# Nanobody variants against an Agrobacterium DUF3617 family protein

Target, a DUF3617 family protein from Agrobacterium: MGYLKTTVAVAAFSLVFVGTFASANEDSILGTWRGKYAESCKAVEDVTTEHFIKIGKNKTIGYEGECDVIRQTKKQGVHELQILCEAEGETVRDTLKIKVFSRDQISINGETYDRCK

Starting nanobody, numbered sequentially along the chain: EVQLVESGGGLVEAGGSLRLSCVASGLTLSTYSLAWFRQVPGQEREFVSHISGKGGSTYYADSVKGRFTISRDNAKNAMYLQMNELKPDDTAVYYCAAGSSYFPLLTPRSDNIFWGQGTQVTVSS

The predicted pose of the binder on its target:
Amino acid sequence: MGYLKTTVAVAAFSLVFVGTFASANEDSILGTWRGKYAESCKAVEDVTTEHFIKIGKNKTIGYEGECDVIRQTKKQGVHELQILCEAEGETVRDTLKIKVFSRDQISINGETYDRCK
Amino acid sequence: EVQLVESGGGLVEAGGSLRLSCVASGLTLSTYSLAWFRQVPGQEREFVSHISGKGGSTYYADSVKGRFTISRDNAKNAMYLQMNELKPDDTAVYYCAAGSSYFPLLTPRSDNIFWGQGTQVTVSS
């Protein structure tokens, strides 16, 4: 006659694994991106082309200098970055409208950019 | 207050040349990215050529590369487009544009860009 041990439970509702791929990468626009007139990512790395942008959480870096990201919103899959750039003692505001096509391809203001690694 | 004024358009036979000018007032062009766009009625504005602000790099649409030359003269606050070997397909209204030097001005957009009123170029066959 065997004993039944009631192994309870286990925390079967161990708290609802909110298993979230949400941690995944809401930052899909971050990185170094080359435009179509940049011959290669090597040219971007060596700054022998002007047609690139590096997008960080708080700044963007391009050939002409860097800008602060002062606001970021996302609406219907389009990221909208408001940037503040300083050049030669002047402050310029601009807006980047970014659509993500894949991990390695975005558009910025209607122009396609490819990710550099 | 800001005005960009194109001139130099007109009627020319195929194979001929024209030089377009864009002169600015209320704006100092030397720190801007500058571009030429063109538009055929019923179509979107099409990129023609760009010259960057500080670097002076130039870019051309494939359809005009080798025939058109963009330049600027900061002392005259002006931009130019030398158009050689003109073809009937080059017939359009040509617009100059000035935008932030942060990005090359390669696509038309309505915000943060100053536009001229346009000059007609007509190339007869």
């Amino acid at each position: 006659m065997g004993y039944l041990k009631t192994t309870v439970a286990v925390a079967a509702f161990s708290l609802v694994f909110v298993g979230t791929f949400a941690s995944a990468n809401e930052d899909s626009i971050l990185g170094t991106w080359r435009g179509k007139y940049a011959e290669s990512c090597k040219a971007v790395e060596d700054v022998t082309t002007e047609h690139f942008i590096k997008i960080g959480k708080n700044k963007t870096i391009g050939y002409e200098g860097e800008c602060d990201v002062i606001r970021q919103t996302k609406k219907q899959g389009v990221h909208e970055l408001q940037i503040l750039c300083e050049a030669e003692g002047e402050t310029v505001r601009d807006t980047l409208k970014i659509k993500v096509f894949s991990r390695d391809q975005i558009s910025i203001n209607g122009e396609t950019y490819d990710r550099c690694k | 207050e800001v005005q960009l004024v194109e001139s130099g358009g007109g009627l020319v036979e195929a194979g001929g040349s024209l030089r377009l000018s864009c002169v600015a007032s209320g704006l100092t062009l030397s720190t801007y990215s500058l571009a030429w766009f063109r538009q055929v009625p019923g179509q979107e504005r099409e990129f023609v050529s760009h010259i960057s602000g500080k670097g002076g790099s130039t870019y051309y649409a494939d359809s005009v590369k080798g025939r058109f030359t963009i330049s600027r003269d900061n002392a005259k606050n002006a931009m130019y487009l030398q158009m050689n070997e003109l073809k009937p397909d080059d017939t359009a209204v040509y617009y100059c544009a000035a935008g932030s030097s942060y990005f090359p001005l390669l696509t038309p957009r309505s915000d943060n860009i100053f536009w001229g009123q346009g000059t007609q170029v007509t190339v007869s066959s």

All structures and changes in binding described here are computed predictions, not measurements.

## Variant 1: Gly55Asn and Asn112Leu

With Gly55Asn in the binder's CDR2 and Asn112Leu in CDR3, predicted affinity is lower than for the starting design. Gly55 grazes target Glu50, Tyr63 and Glu64, while Asn112 makes a hydrogen bond to target Asp94 that a leucine side chain cannot. The variant has no reliable pose, so its contacts are unknown.

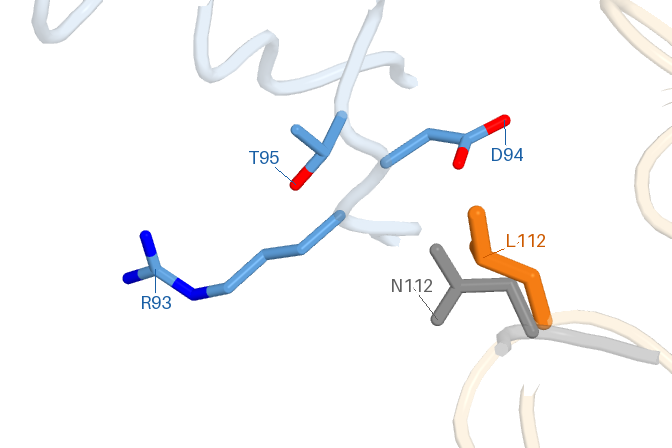
Asn112Leu laid onto the earlier pose, with the old side chain gray, the new one orange and target Arg93, Asp94 and Thr95 blue. Dashes in these pictures mark polar contacts in a single prediction; the text counts only contacts that most of the models share.

## Variant 2: Tyr59Val and Leu106Ala

Pairing Tyr59Val in CDR2 with Leu106Ala in CDR3 is predicted to be damaging. Both original residues rest against target Tyr37, and Leu106 also meets target His51 and Glu111. Shorter side chains may leave this patch uncovered, though the new arrangement is uncertain.

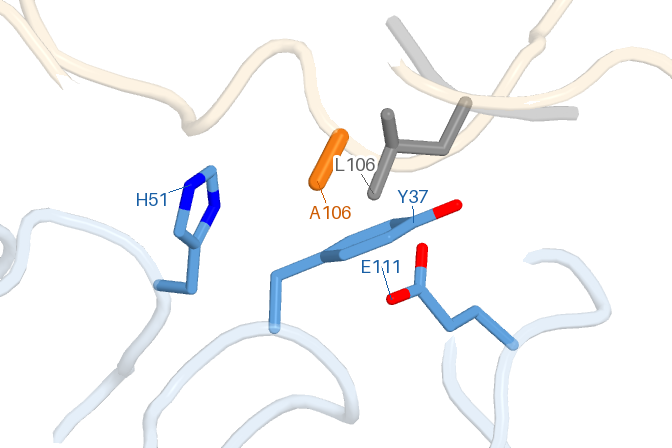
Leu106Ala with target Tyr37, His51 and Glu111.

## Variant 3: Tyr59Glu and Pro104Asp

Tyr59Glu with Pro104Asp in CDR3 gives a large predicted loss. The original rings lie against target Tyr37 and His51, respectively. No dependable pose emerges, but two carboxylates are plausibly poor substitutes near acidic target Glu50.

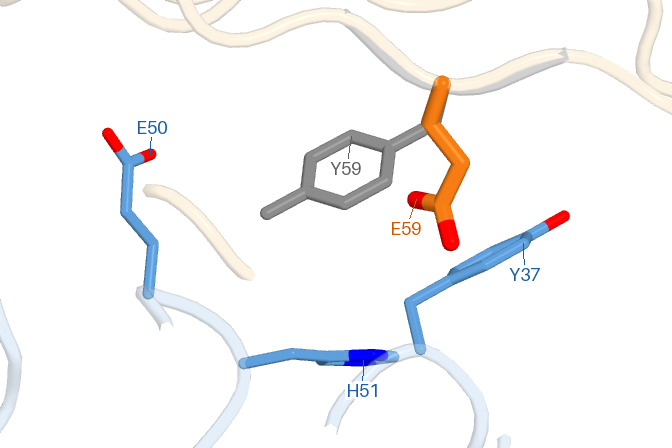
Tyr59Glu laid onto the earlier pose, beside target Tyr37, Glu50 and His51.

## Variant 4: Gly56Asn and Asn112Trp

The variant carrying Gly56Asn and Asn112Trp ranks lower than the starting design. Gly56 in CDR2 only brushes target Glu50, while bulky tryptophan replaces the amide that bonds to target Asp94. Losing that bond may matter, but the variant cannot be placed with confidence.

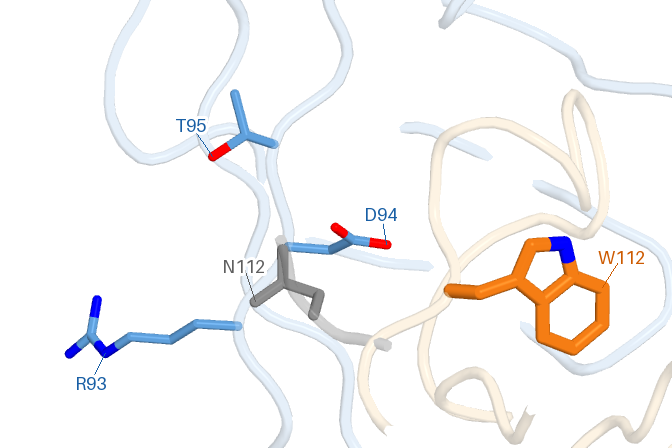
Asn112Trp laid onto the earlier pose, beside target Arg93, Asp94 and Thr95.

## Variant 5: Tyr59Phe and Ser100Asn

Tyr59Phe and Ser100Asn are predicted to be tolerated, ranking about level with the starting design, which is kept. Phe59 retains contact with target Tyr37 and also meets His51. In CDR3, Ser100 scarcely reaches target Val92 and Asp94, whereas Asn100 lies against both and hydrogen-bonds to Asp94. The replacements could be neutral or could offset each other.

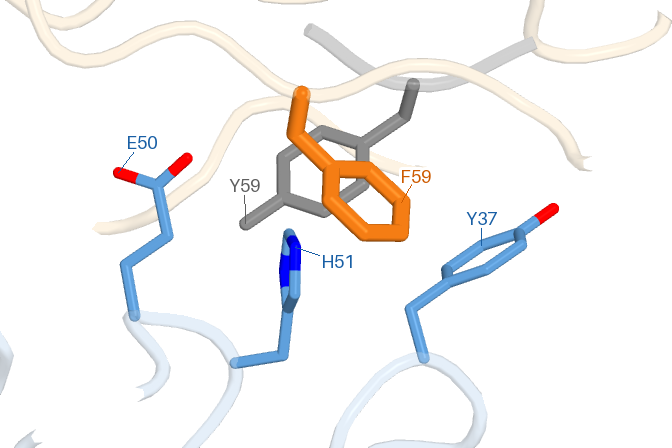
Tyr59Phe with target Tyr37, Glu50 and His51.

## Variant 6: Tyr102Ala and Ser110Tyr

Tyr102Ala and Ser110Tyr, both in CDR3, bring a predicted gain, making this the best design so far. Tyr102 sits against target Gly65, Cys67 and Cys85, a region that alanine only skims. Neither serine nor tyrosine at 110 holds a steady target contact. Binder Asn112 trades its bond to target Asp94 for contact with Arg93, and binder Phe103 leaves target Ile53. These contacts do not readily explain the gain.

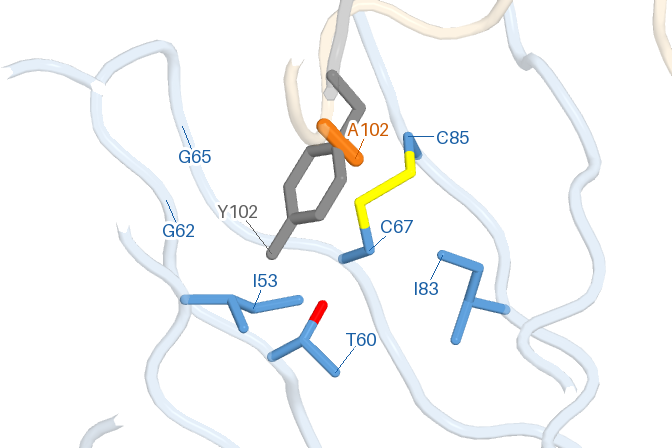
Tyr102Ala with target Gly62, Gly65, Cys67, Ile83 and Cys85.

## Variant 7: Ser101Pro and Arg109Glu

Predicted affinity is much higher with Ser101Pro and Arg109Glu, and both CDR3 replacements are carried forward. Ser101 grazes target Glu64, whereas proline settles against target Ala87 and may stiffen the loop. Glu109 keeps arginine's contact with target Asn109 but gives up the salt bridge to Asp94. Elsewhere, binder Phe103 gains target Ile53 and Cys67, and framework Asp62 forms a salt bridge with target Lys36. A better overall fit may outweigh the lost charge pair.

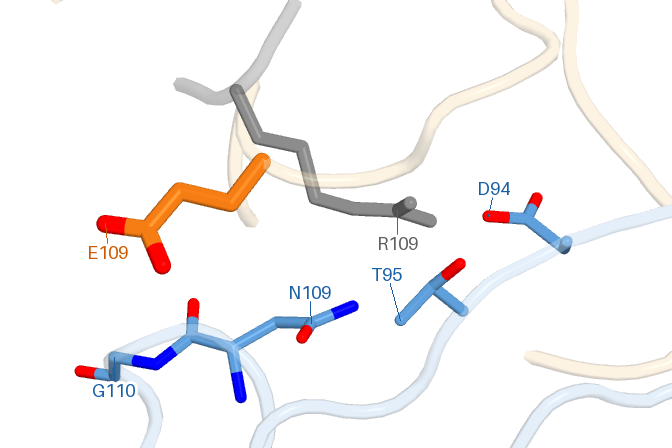
Arg109Glu with target Asp94 and Asn109.

## Variant 8: Pro101Lys and Ala102Leu

Against the best design so far, Pro101Lys with Ala102Leu ranks lower. Lysine exchanges proline's contact with target Ala87 for one with Glu64 and a salt bridge to Glu88. Leucine keeps target Cys85 and adds Glu64 and Gly65. However, binder Gly55 and Tyr59 lose hydrogen bonds and Phe103 leaves target Cys67, suggesting that the larger residues unsettle the fit.

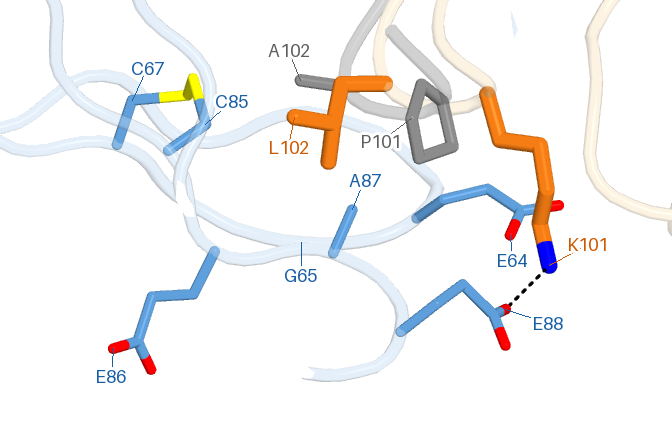
Pro101Lys and Ala102Leu with target Glu64, Cys85, Ala87 and Glu88.

## Variant 9: Ser57Arg and Tyr110Arg

Ser57Arg and Tyr110Arg make the nanobody less likely to bind, by the model. In CDR2, Arg57 keeps serine's contact with target Glu50 and adds hydrogen bonds to Tyr63 and the Thr48 backbone. Tyr110, by now resting on target Asp94 and Leu96, gives way to an arginine that pairs with Asp94. The binder shifts, and losing its links to target Lys36, Tyr37 and Glu64 may cost more than the new bonds supply.

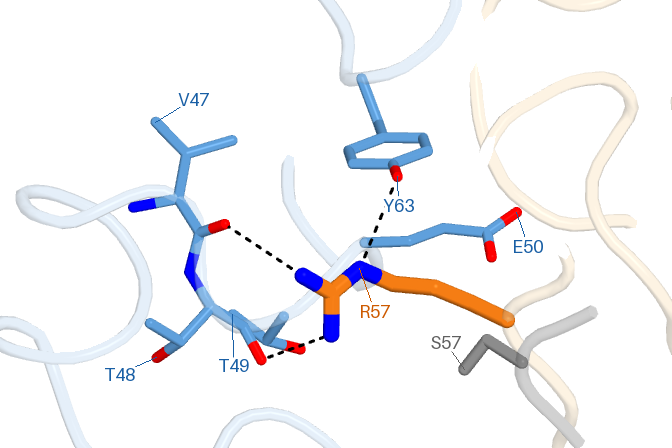
Ser57Arg with target Thr48, Glu50 and Tyr63.

## Variant 10: Gly53Glu and Tyr110Glu

A large predicted loss follows Gly53Glu and Tyr110Glu. Position 53 in CDR2 keeps its backbone hydrogen bond to target Glu64 but now places a negative charge beside it. Glu110 abandons tyrosine's contacts with target Asp94 and Leu96 and sits near target Glu111. The pose shifts, plausibly through repulsion at these sites.

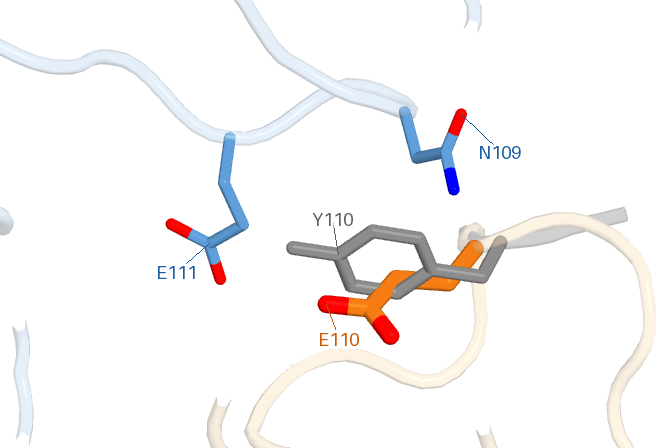
Tyr110Glu with target Asn109 and Glu111, the old binder laid onto the new pose.

## Variant 11: Tyr110Trp and Asp111Ala

Combining Tyr110Trp with Asp111Ala lowers predicted affinity. Tryptophan covers target Asp94 and Leu96 as tyrosine does. Alanine keeps a backbone bond to Asp94 and removes a nearby like charge, but forfeits aspartate's hydrogen bonds to target Thr95. Those bonds may be worth the repulsion, although binder Phe103 also loses target Leu96.

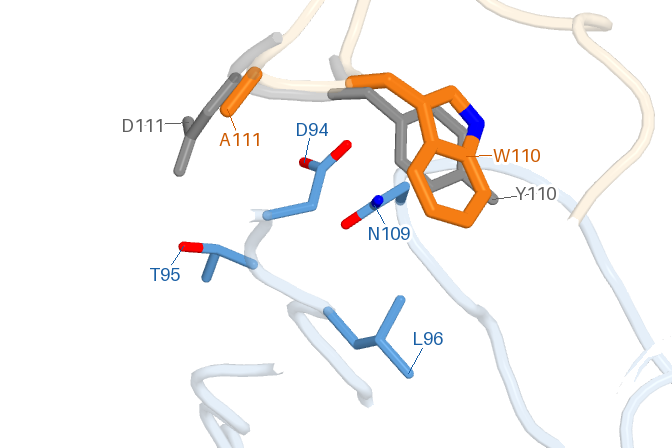
Tyr110Trp and Asp111Ala with target Asp94, Thr95 and Leu96.

## Variant 12: Tyr59Phe and Tyr110Phe

Removing two hydroxyls through Tyr59Phe and Tyr110Phe is predicted to be very damaging. Phe59 still meets target Tyr37 and His51 but cannot make tyrosine's hydrogen bonds to the Glu50 and His51 backbone. Phe110 keeps target Asp94 and loses Leu96, while binder Asp62 loses its salt bridge. Tyr59Phe is tolerated in variant 5, so the cost may come from position 110, or from Tyr59 bonds that the starting design lacks.

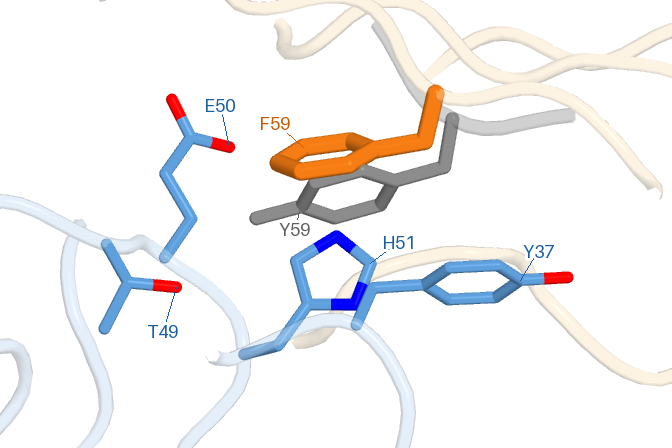
Tyr59Phe with target Tyr37, Thr49, Glu50 and His51.

## Variant 13: Tyr32Lys and Ser100Asn

Tyr32Lys and Ser100Asn are together predicted to be advantageous, and join the best design so far. Tyr32 in CDR1 has no lasting target contact, whereas lysine forms a salt bridge with target Glu90. Ser100 only brushes target Cys85, while asparagine fits against Cys85 and Val92 and hydrogen-bonds to Asp94. Both suit this acidic surface, but neither is tested alone.

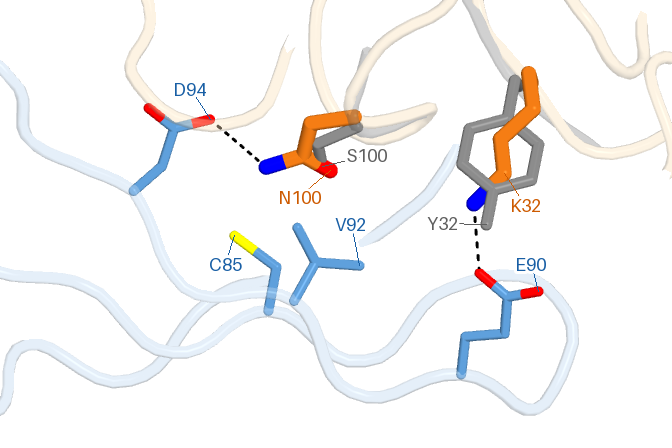
Tyr32Lys and Ser100Asn with target Cys85, Glu90, Val92 and Asp94.

## Variant 14: Pro101Gly and Tyr110Ser

With Pro101Gly and Tyr110Ser, the design ranks far lower. Glycine loses proline's contact with target Ala87. Tyr110, now against target Asp94 and Asn109, becomes a serine that hardly reaches Asn109. Less contact and a more flexible CDR3 could both contribute.

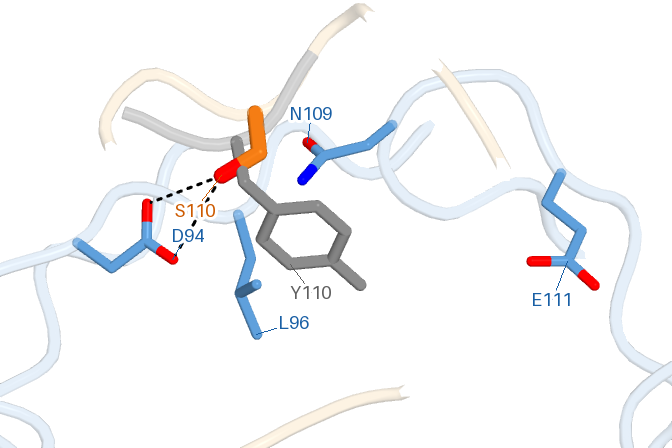
Tyr110Ser with target Asp94, Leu96 and Asn109.

## Variant 15: Asn100Met and Asn112Met

Asn100Met and Asn112Met leave the variant much less likely to bind, by the model. Both asparagines touch target Val92, with Asn100 hydrogen-bonding to target Asp94 and Asn112 to the target's Arg93 backbone. Methionine side chains cannot donate these bonds, a plausible cause, though no trustworthy pose is available to confirm it.

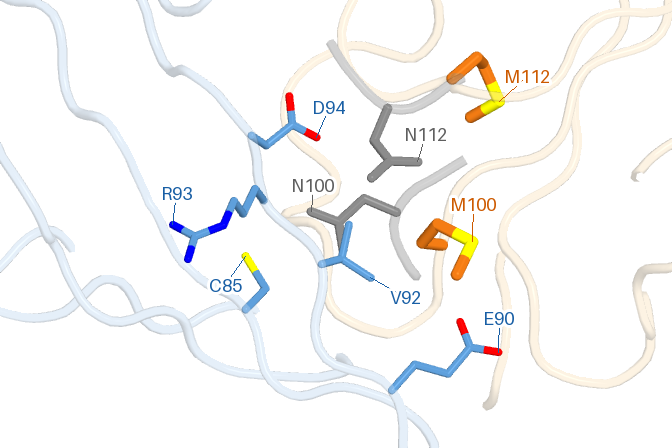
Asn100Met and Asn112Met laid onto the earlier pose, beside target Val92, Arg93 and Asp94.

## Variant 16: Pro104Ala and Leu106Trp

Predicted affinity is far lower with Pro104Ala and Leu106Trp. Alanine loses proline's contact with target Glu50, while tryptophan meets target Tyr37, His51 and Glu111 just as leucine does. Binder His50, Lys54 and Ser57 also lose contacts, suggesting that an altered CDR3 disturbs the seating of CDR2.

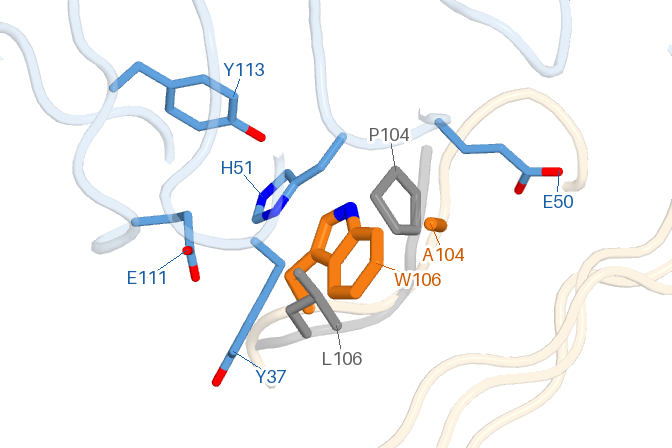
Pro104Ala and Leu106Trp with target Tyr37, Glu50, His51 and Glu111.

## Final design

Variant 13 is the best overall and ranks far higher than the start in predicted binding. It carries Tyr32Lys, Ser100Asn, Ser101Pro, Tyr102Ala, Arg109Glu and Ser110Tyr, and its interface is modelled with confidence.

Final sequence: EVQLVESGGGLVEAGGSLRLSCVASGLTLSTKSLAWFRQVPGQEREFVSHISGKGGSTYYADSVKGRFTISRDNAKNAMYLQMNELKPDDTAVYYCAAGNPAFPLLTPEYDNIFWGQGTQVTVSS

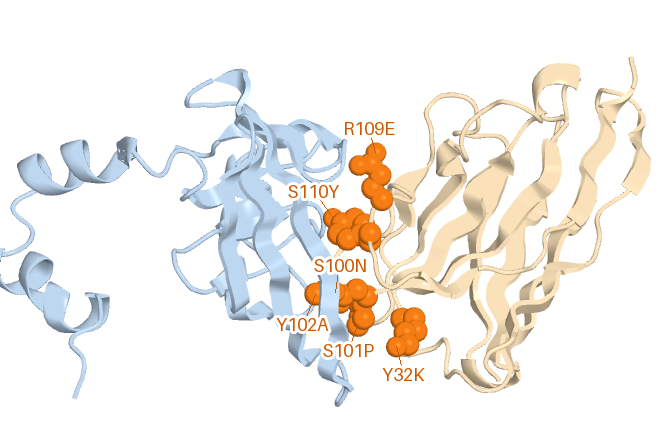
The final complex, with the target pale blue, the binder pale orange and side chains that differ from the start as orange spheres.

## What this target wants from a binder

Because the replacements come in pairs, preferences at single positions are inferences. The predictions favor a compact, nonpolar stretch of CDR3: Pro101 against target Ala87, a small Ala102 against Cys85, and Phe103 among Ile53, Cys67, Ile83 and Leu96. Binder Pro104, Leu106 and Tyr59 cover the target loops bearing Tyr37, Glu50 and His51, with the tyrosine also supplying hydrogen bonds.

Around this core, they favor well-placed polar groups. Binder Asn100, Asp111 and Asn112 bond to the target strand from Arg93 to Thr95, binder Tyr110 lies alongside, and binder Lys32 and Asp62 pair with target Glu90 and Lys36.

The predictions disfavor pairs that put acids at binder positions 53 and 110 or 59 and 104, nonpolar residues at 100 or 112, or extra bulk at 102 or 106. Charge alone is a poor guide: the favored design carries Glu109 at the expense of a salt bridge, while variants that gain one but lose established hydrogen bonds to target Glu64 rank lower.